# Antibody variants against an Achromobacter adhesin E-like protein

An arginine on one of the target's strands stands out in this site, because both chains of the starting antibody Fv meet it. The target is a surface-adhesin protein E-like domain-containing protein from Achromobacter, possibly just one domain of it. All structures and outcomes here are predictions from a structural model, plausible but never measured.

Target sequence: MKFQLLVVAALLGSSAHAAGWQYITPDHKAAGQFDVDRTSRYGRFATAWAKFEYATAQTLPRTGKAYDLVLTRFLFDCESGRGGVMQNRMYLRGQEQEVLAIPFDVVRSSMLNGLPAASPIQLLMNTACRRPSQAGEPQIE

Starting Fv: VH: QITLKESGPTLVKPTQTLTLTCTVSGFDLSRAVINWIRQPPGKALEWLGVIFPGFYERYNAAFMSRLTITKDNSKNQVVLTMNNMDPVDTATYYCARNSTKRDQNGLDYWGQGTLVTVSS VL: DIQMTQSPSSLSASVGDRVTITCKASQDIFKYLAWYQQKPGKAPKLLIYDASKRETGVPDRFSGSGYGTDFTFTISSLQPEDIATYFCQQLLSVPYTFGQGTKLEIK

Predicted complex (target, then binder):
Amino acid sequence: MKFQLLVVAALLGSSAHAAGWQYITPDHKAAGQFDVDRTSRYGRFATAWAKFEYATAQTLPRTGKAYDLVLTRFLFDCESGRGGVMQNRMYLRGQEQEVLAIPFDVVRSSMLNGLPAASPIQLLMNTACRRPSQAGEPQIE
Amino acid sequence: QITLKESGPTLVKPTQTLTLTCTVSGFDLSRAVINWIRQPPGKALEWLGVIFPGFYERYNAAFMSRLTITKDNSKNQVVLTMNNMDPVDTATYYCARNSTKRDQNGLDYWGQGTLVTVSS
Amino acid sequence: DIQMTQSPSSLSASVGDRVTITCKASQDIFKYLAWYQQKPGKAPKLLIYDASKRETGVPDRFSGSGYGTDFTFTISSLQPEDIATYFCQQLLSVPYTFGQGTKLEIK
Repeated sequence: MKFQLLVVAALLGSSAHAAGWQYITPDHKAAGQFDVDRTSRYGRFATAWAKFEYATAQTLPRTGKAYDLVLTRFLFDCESGRGGVMQNRMYLRGQEQEVLAIPFDVVRSSMLNGLPAASPIQLLMNTACRRPSQAGEPQIE
Repeated sequence: QITLKESGPTLVKPTQTLTLTCTVSGFDLSRAVINWIRQPPGKALEWLGVIFPGFYERYNAAFMSRLTITKDNSKNQVVLTMNNMDPVDTATYYCARNSTKRDQNGLDYWGQGTLVTVSS
Repeated sequence: DIQMTQSPSSLSASVGDRVTITCKASQDIFKYLAWYQQKPGKAPKLLIYDASKRETGVPDRFSGSGYGTDFTFTISSLQPEDIATYFCQQLLSVPYTFGQGTKLEIK
């Protein structure tokens, strides 16, 4: 998976460090990078990939497995401006620890949340939602 | 037949840890959004936290330091753990799910509730 | 966090009356509001989702309206079995906050 560094500045305001990322990211302890070239539009919906890196390894509560990096695929509803997580791939020092995914046909409105205004994740949604629409539905990768 | 049922009722002493188990049936827990909510006697509903598909948890900031929600999809269980209990935490505790219907937003099924009493 | 302010806190009405309860959000929540009925000793029951849609099996005397910040819940003709506390809840984003509740009693 190829990631292009999206430098989304905390430059938008003194209080604008990745705060909006907590709504639909694993947690607020990670540094995030968006892949603007991995955005796609499917009618009403859009998807985008991001990478979240942790300075200190985190532990999955259910399995006890450690991870220091998550590849996240967001799903955006371009009509309501809400988003959620469709996929997470978790790694520890490059070794895959866990893959979690929600197939598109299972996704429901109640799984999506509002995004903070003027946040980096809202900017990513706007970018993805401007893509020309493709036929079909997003598939788990 | 969709059901959610909280374990208990439970008596705990101040400073002890509360563990409640919500057992679900009639739907796929791995695809569900499950909330924990409490209600002190005679008072309003208070949202505690939620666990989403993909093992994301979010908590009410007032409880975040002492609250953990986990789930085991194979056992159909969602577990609430709350540390350092105090008499003010005495309440009925509920688990409830978000609607699973497309384009519907509401907590459509609730457990019956379980009384947690915190006293010496 | 989005605060939900519900009014009145209590209400006394006669059978057959039209009852109106309001809920105000501290910021735009679009349609993402639910109304619940809670009878004494029971869990809340979902009546209205997405501000105005009745849940399956809910009598048509119950209705909701509103969009944005101001929401109204109405019982068109109060029945004896409607004695309960009513709560609103926003579901736009976590934390999914509730209103303080309105206790409804029969005169």

Binder residues carry H: for the heavy chain or L: for the light, and target residues have no prefix. Numbering is sequential along each chain rather than by an antibody scheme.

That arginine, R82, is held by H:N105, L:Y32, L:L91 and L:L92. Nearby, a stretch of helix and loop from V106 to G114 meets all three heavy-chain CDRs and CDR-L3. Each mutant is built on the current lead, initially this Fv.

## 1. H:K101->L

The bottom line on H:K101->L is poorer predicted binding, so the lysine stays. This CDR-H3 residue only grazes R108, and leucine might be expected to relieve a little charge repulsion. Instead the mutant cannot be placed reliably, which so faint a contact does not explain.

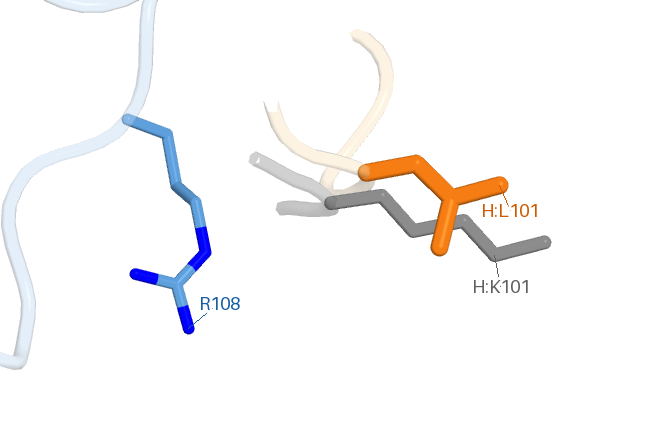
H:K101->L beside R108, with the old side chain in gray, the new one in orange and the target in blue. These views use one predicted model apiece and draw its polar contacts as dashes; only those that persist from model to model count as bonds in the text.

## 2. H:F52->W and H:Y56->R

Should the binder carry H:F52->W and H:Y56->R, its affinity is expected to fall. In CDR-H2, H:F52 brushes S110, M111 and N113, while H:Y56 rests on V85. The mutant's placement is uncertain. Tryptophan may be too bulky, or arginine may suit the nonpolar valine poorly, but the pair cannot tell us which. Neither is kept.

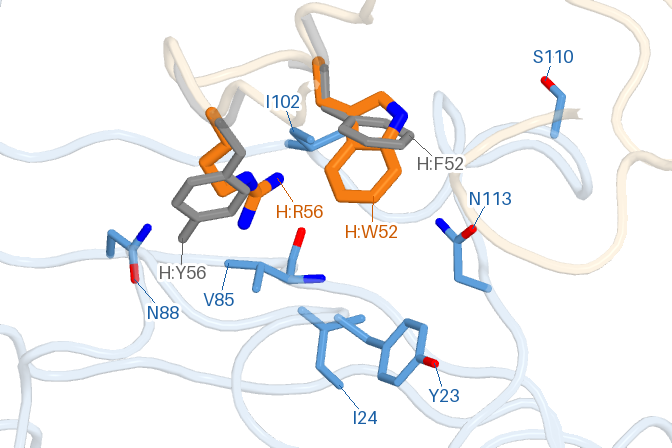
H:F52->W and H:Y56->R laid onto the lead's pose, near target residues including V85, S110 and N113.

## 3. H:N105->D

Modeling suggests that with H:N105->D the binder loses affinity. The CDR-H3 asparagine hydrogen-bonds to R82 and S109. Aspartate looks attractive beside an arginine, yet no dependable binding mode emerges. Perhaps the site needs the amide's hydrogen-bond donor, which a carboxylate lacks. Asparagine stays.

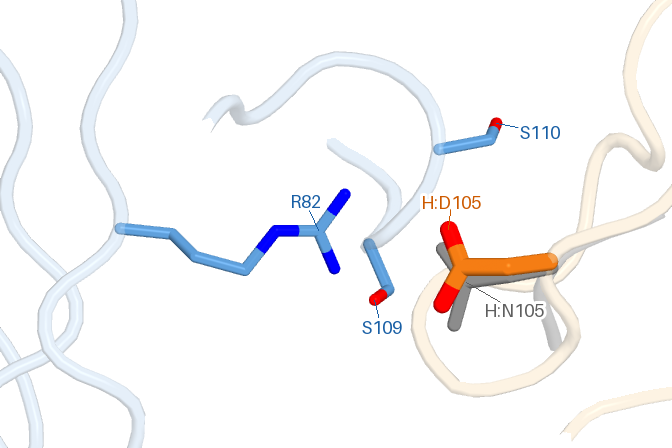
H:N105->D laid onto the lead's pose, with R82, S109 and S110.

## 4. H:F52->L and L:F30->R

Versus the current lead, the mutant with H:F52->L and L:F30->R is predicted to bind far better, and it becomes the lead. H:L52 settles against M111, which the phenylalanine only skimmed. In CDR-L1, L:F30 had no lasting contact, whereas arginine just reaches E79 and S80.

The Fv also shifts. H:R31 gains a salt bridge to D105, and H:R102 gains hydrogen bonds to the backbones of V107 and S109, while H:N98 and H:S99 lose theirs to S110. Leucine may fit the methionine better, and arginine may welcome the acidic E79, but neither edit can take the credit alone.

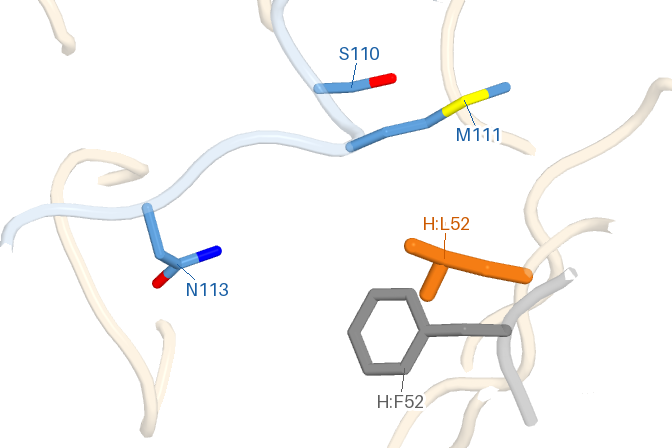
H:F52->L with S110, M111 and N113.

## 5. H:K101->W

For H:K101->W, the bottom line is weaker computed binding, and the edit is dropped. Lysine's glancing contact with R108 disappears, and tryptophan finds no stable partner. Since leucine also fares worse, this position may prefer a charged, water-friendly side chain for reasons the contacts do not show.

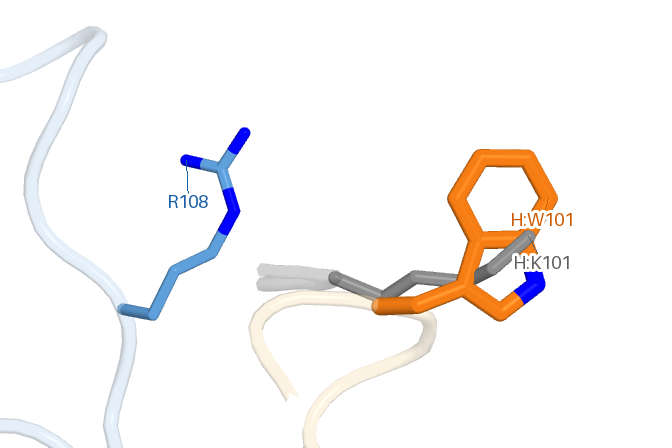
H:K101->W beside R108.

## 6. H:R31->L and H:N105->R

If the binder takes on H:R31->L and H:N105->R, its predicted affinity falls steeply, so the lead stands. H:R31, in CDR-H1, forms a salt bridge with D105 and lies against V106, and leucine cannot supply that charge. Replacing H:N105, which bonds to R82 and S109, puts a long cation near the target's arginine. Either could hurt, and the model gives no trustworthy pose to inspect.

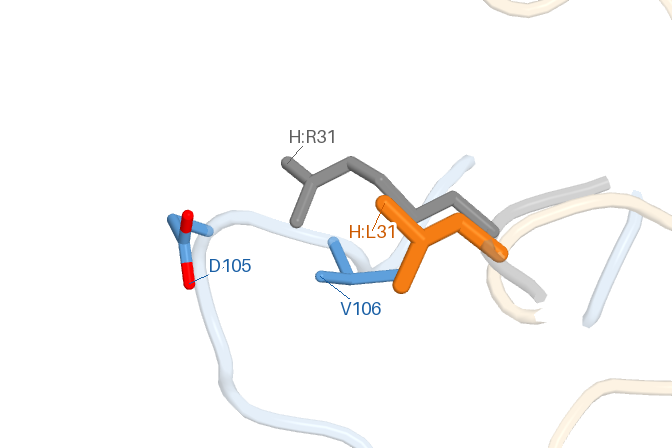
H:R31->L laid onto the lead's pose, with D105 and V106.

## 7. H:L52->F and H:D103->F

Modeling suggests that H:L52->F with H:D103->F costs a great deal of affinity. The first edit undoes the leucine that sits on M111, and the second removes the CDR-H3 carboxylate paired with R44. The complex is no longer well defined. Both losses may matter, and neither edit goes forward.

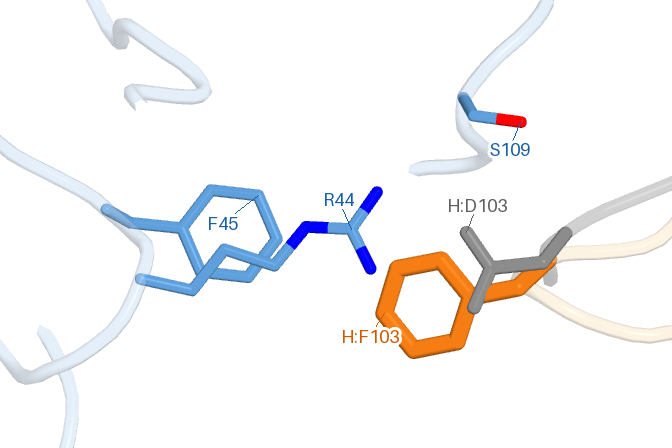
H:D103->F with R44, F45 and S109.

## 8. H:R31->M

Against the current lead, H:R31->M binds far worse in the model and is set aside. Here the position is tested alone. Methionine is long enough in principle to cover V106, but it cannot pair with D105, and the Fv finds no convincing placement. The positive charge is the likely missing ingredient.

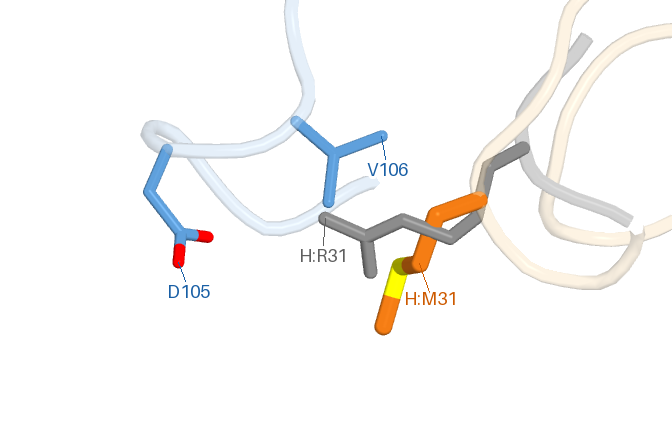
H:R31->M with D105 and V106.

## 9. H:F55->D and L:R30->K

The net result of H:F55->D and L:R30->K is poorer predicted binding, leaving the lead unchanged. In CDR-H2, aspartate trades the ring's packing against R62 for a salt bridge to it. L:K30 rests on S80, which arginine only brushed along with E79. These contacts look favorable and do not explain the loss, though a salt bridge may not repay the cost of stripping water from its charges.

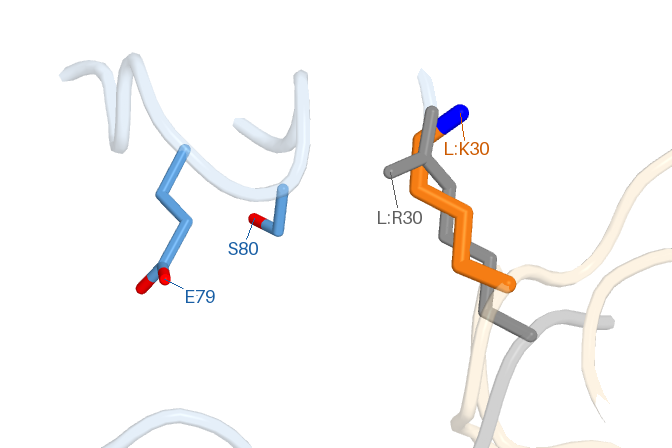
L:R30->K with E79 and S80.

## 10. H:T100->A

Should the binder carry H:T100->A, its affinity is expected to hold roughly steady. This CDR-H3 residue bonds to R108 through its backbone, and alanine does the same, so the side chain seems to matter little. The lead retains threonine.

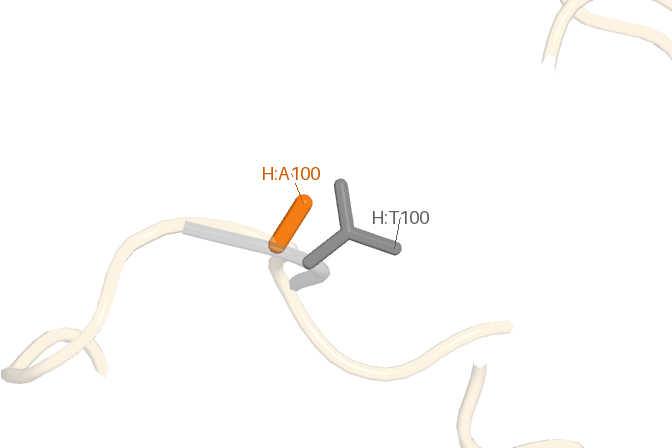
H:T100->A, with no target residue near enough to draw.

## 11. H:Y59->S and L:L92->G

With H:Y59->S and L:L92->G, modeling points to a loss of affinity, and both are discarded. In CDR-H2, serine loses the backbone hydrogen bond that H:Y59 makes to Q22. In CDR-L3, leucine lies against R82 and bonds through its backbone to R82 and G114, whereas glycine merely grazes S110.

The Fv moves, gaining CDR-H3 contacts with F104, R108 and S110 but pulling H:R31 off V106, and H:V33 and H:L52 off M111. Glycine may loosen its loop, though its effect is not isolated.

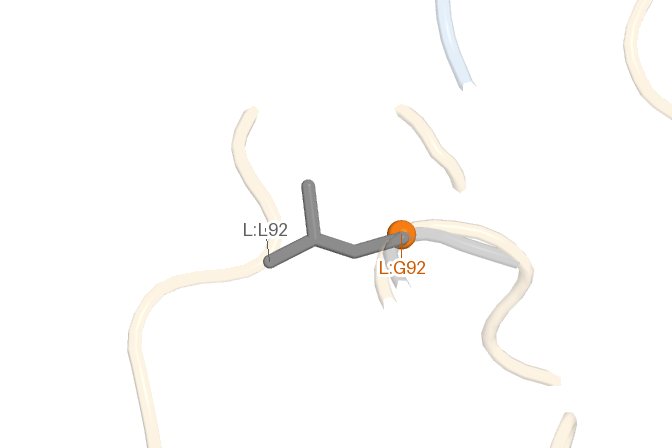
L:L92->G, with the old binder laid onto the new pose and no target residue near enough to draw.

## 12. L:V94->Y

Versus the current lead, L:V94->Y is predicted to bind far better, and it is carried forward. Valine at this CDR-L3 position offers a backbone hydrogen bond to N113, while tyrosine lies across S110 and M111. The broader ring probably buries more surface, outweighing the lost hydrogen bonds from H:R102 to V107 and from L:Y96 to N113.

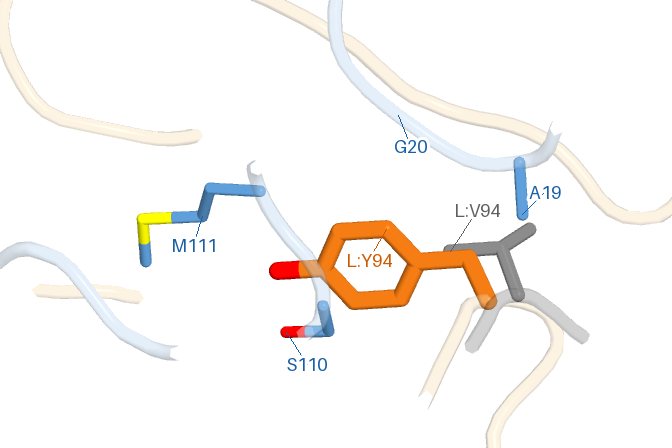
L:V94->Y with A19, G20, S110 and M111, the old binder laid onto the new pose.

## 13. H:L107->I and L:L92->W

The bottom line on H:L107->I and L:L92->W is improved predicted binding, making this mutant the lead. Neither side chain at H:107, in CDR-H3, holds a contact with the target. In the outgoing lead, L:L92 bonds through its backbone to S109 and S110. L:W92 makes its backbone bonds to R82 and G114 and also packs against both.

H:R102 regains its bond to V107, and L:Y96 gains one to the S110 backbone. An indole suits arginine's flat, charged end, so tryptophan is the likelier contributor, but isoleucine could help indirectly.

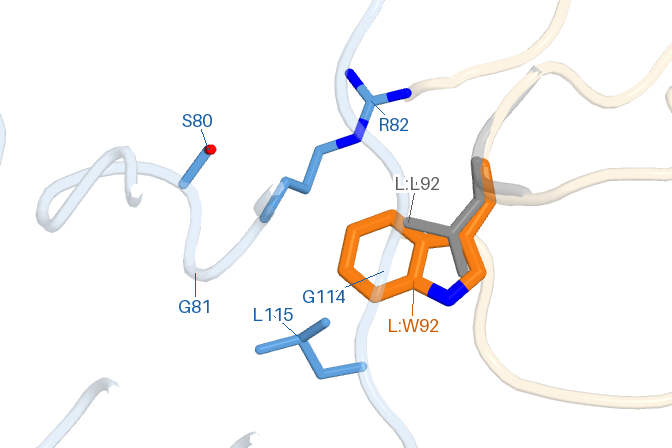
L:L92->W with S80, G81, R82, G114 and L115, the old binder laid onto the new pose.

## 14. H:Y56->T and L:W92->S

Give the binder H:Y56->T and L:W92->S, and its computed affinity falls. By now H:Y56 nestles among V85, N88, L100, A101 and I102, hydrogen-bonding to the N88 and L100 backbones. Threonine keeps none of this. L:S92 preserves the backbone bonds to R82 and G114 but not the packing, and L:S93 comes off N113. Lost aromatic surface at either position could account for the drop, and both rings stay.

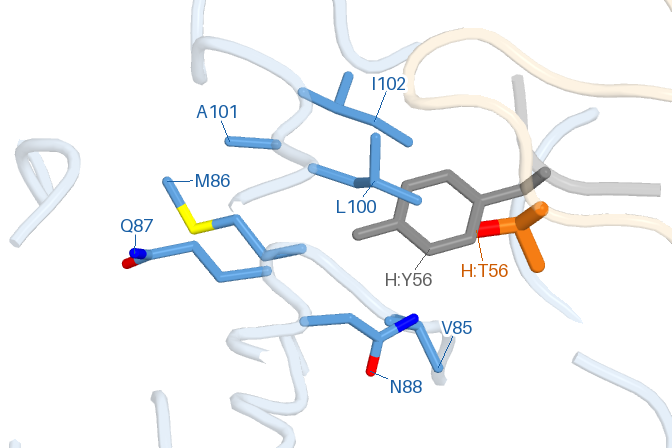
H:Y56->T with V85 through N88 and L100 through I102.

## 15. H:R31->K and L:S93->R

Modeling suggests that with H:R31->K and L:S93->R the binder keeps about the same affinity, so the lead is not replaced. Lysine still covers V106, giving up both the D105 salt bridge and an unfavorable approach to R108. In CDR-L3, L:R93 leans on N113 as serine did. H:Y56 loses A101, and L:W92 loses its backbone bond to R82. Set beside the methionine result, this hints that positive charge at H:31 matters more than the particular bridge, although L:R93 could be compensating.

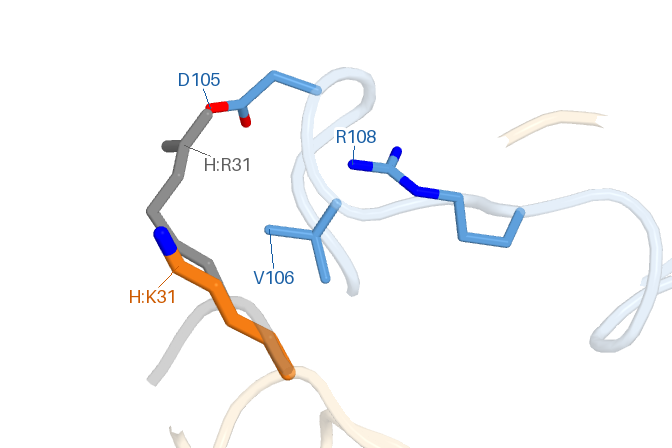
H:R31->K with D105, V106 and R108.

## What this target wants from a binder

The best design overall is mutant 13, which carries H:F52->L, H:L107->I, L:F30->R, L:L92->W and L:V94->Y. It is predicted to bind far better than the start, with a confidently modeled interface.

Final Fv: VH: QITLKESGPTLVKPTQTLTLTCTVSGFDLSRAVINWIRQPPGKALEWLGVILPGFYERYNAAFMSRLTITKDNSKNQVVLTMNNMDPVDTATYYCARNSTKRDQNGIDYWGQGTLVTVSS VL: DIQMTQSPSSLSASVGDRVTITCKASQDIRKYLAWYQQKPGKAPKLLIYDASKRETGVPDRFSGSGYGTDFTFTISSLQPEDIATYFCQQLWSYPYTFGQGTKLEIK

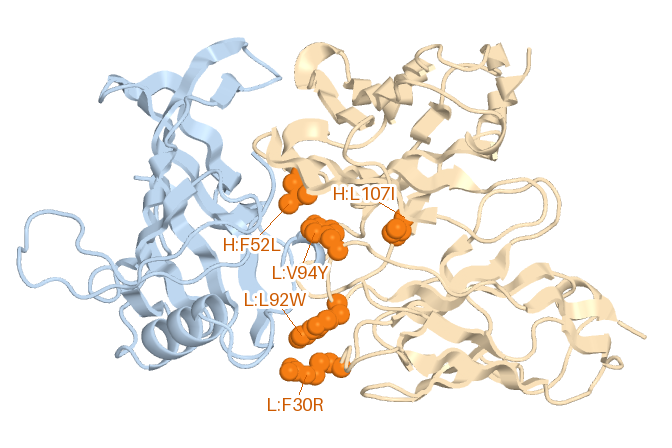
The final complex, with the target in pale blue, the binder in pale orange and side chains that differ from the start as orange spheres.

The predictions favor aromatic residues in CDR-L3. L:Y94 is the one gain traced to a single edit, though in the final complex it lies against N113 rather than S110 and M111. L:W92 joins L:Y32 around R82, and L:R30 bonds to the nearby S80 backbone. On the heavy chain, they favor compact nonpolar residues around M111 (H:V33, H:L52 and H:P53), H:F55 against R62, and H:Y56 on the strands bearing V85 and L100. Apart from L:Y94, these preferences rest on paired edits or on contacts alone.

For the polar contacts, the model prefers a positive side chain at H:31 near D105, asparagine at H:105 between R82 and S109, and probably an acid at H:103 facing R44. H:100 tolerates alanine. The predictions argue against hydrophobic replacements at H:31 or H:101 and a charge at H:105, and, less directly, against large rings at H:52 and small side chains at H:56 or L:92.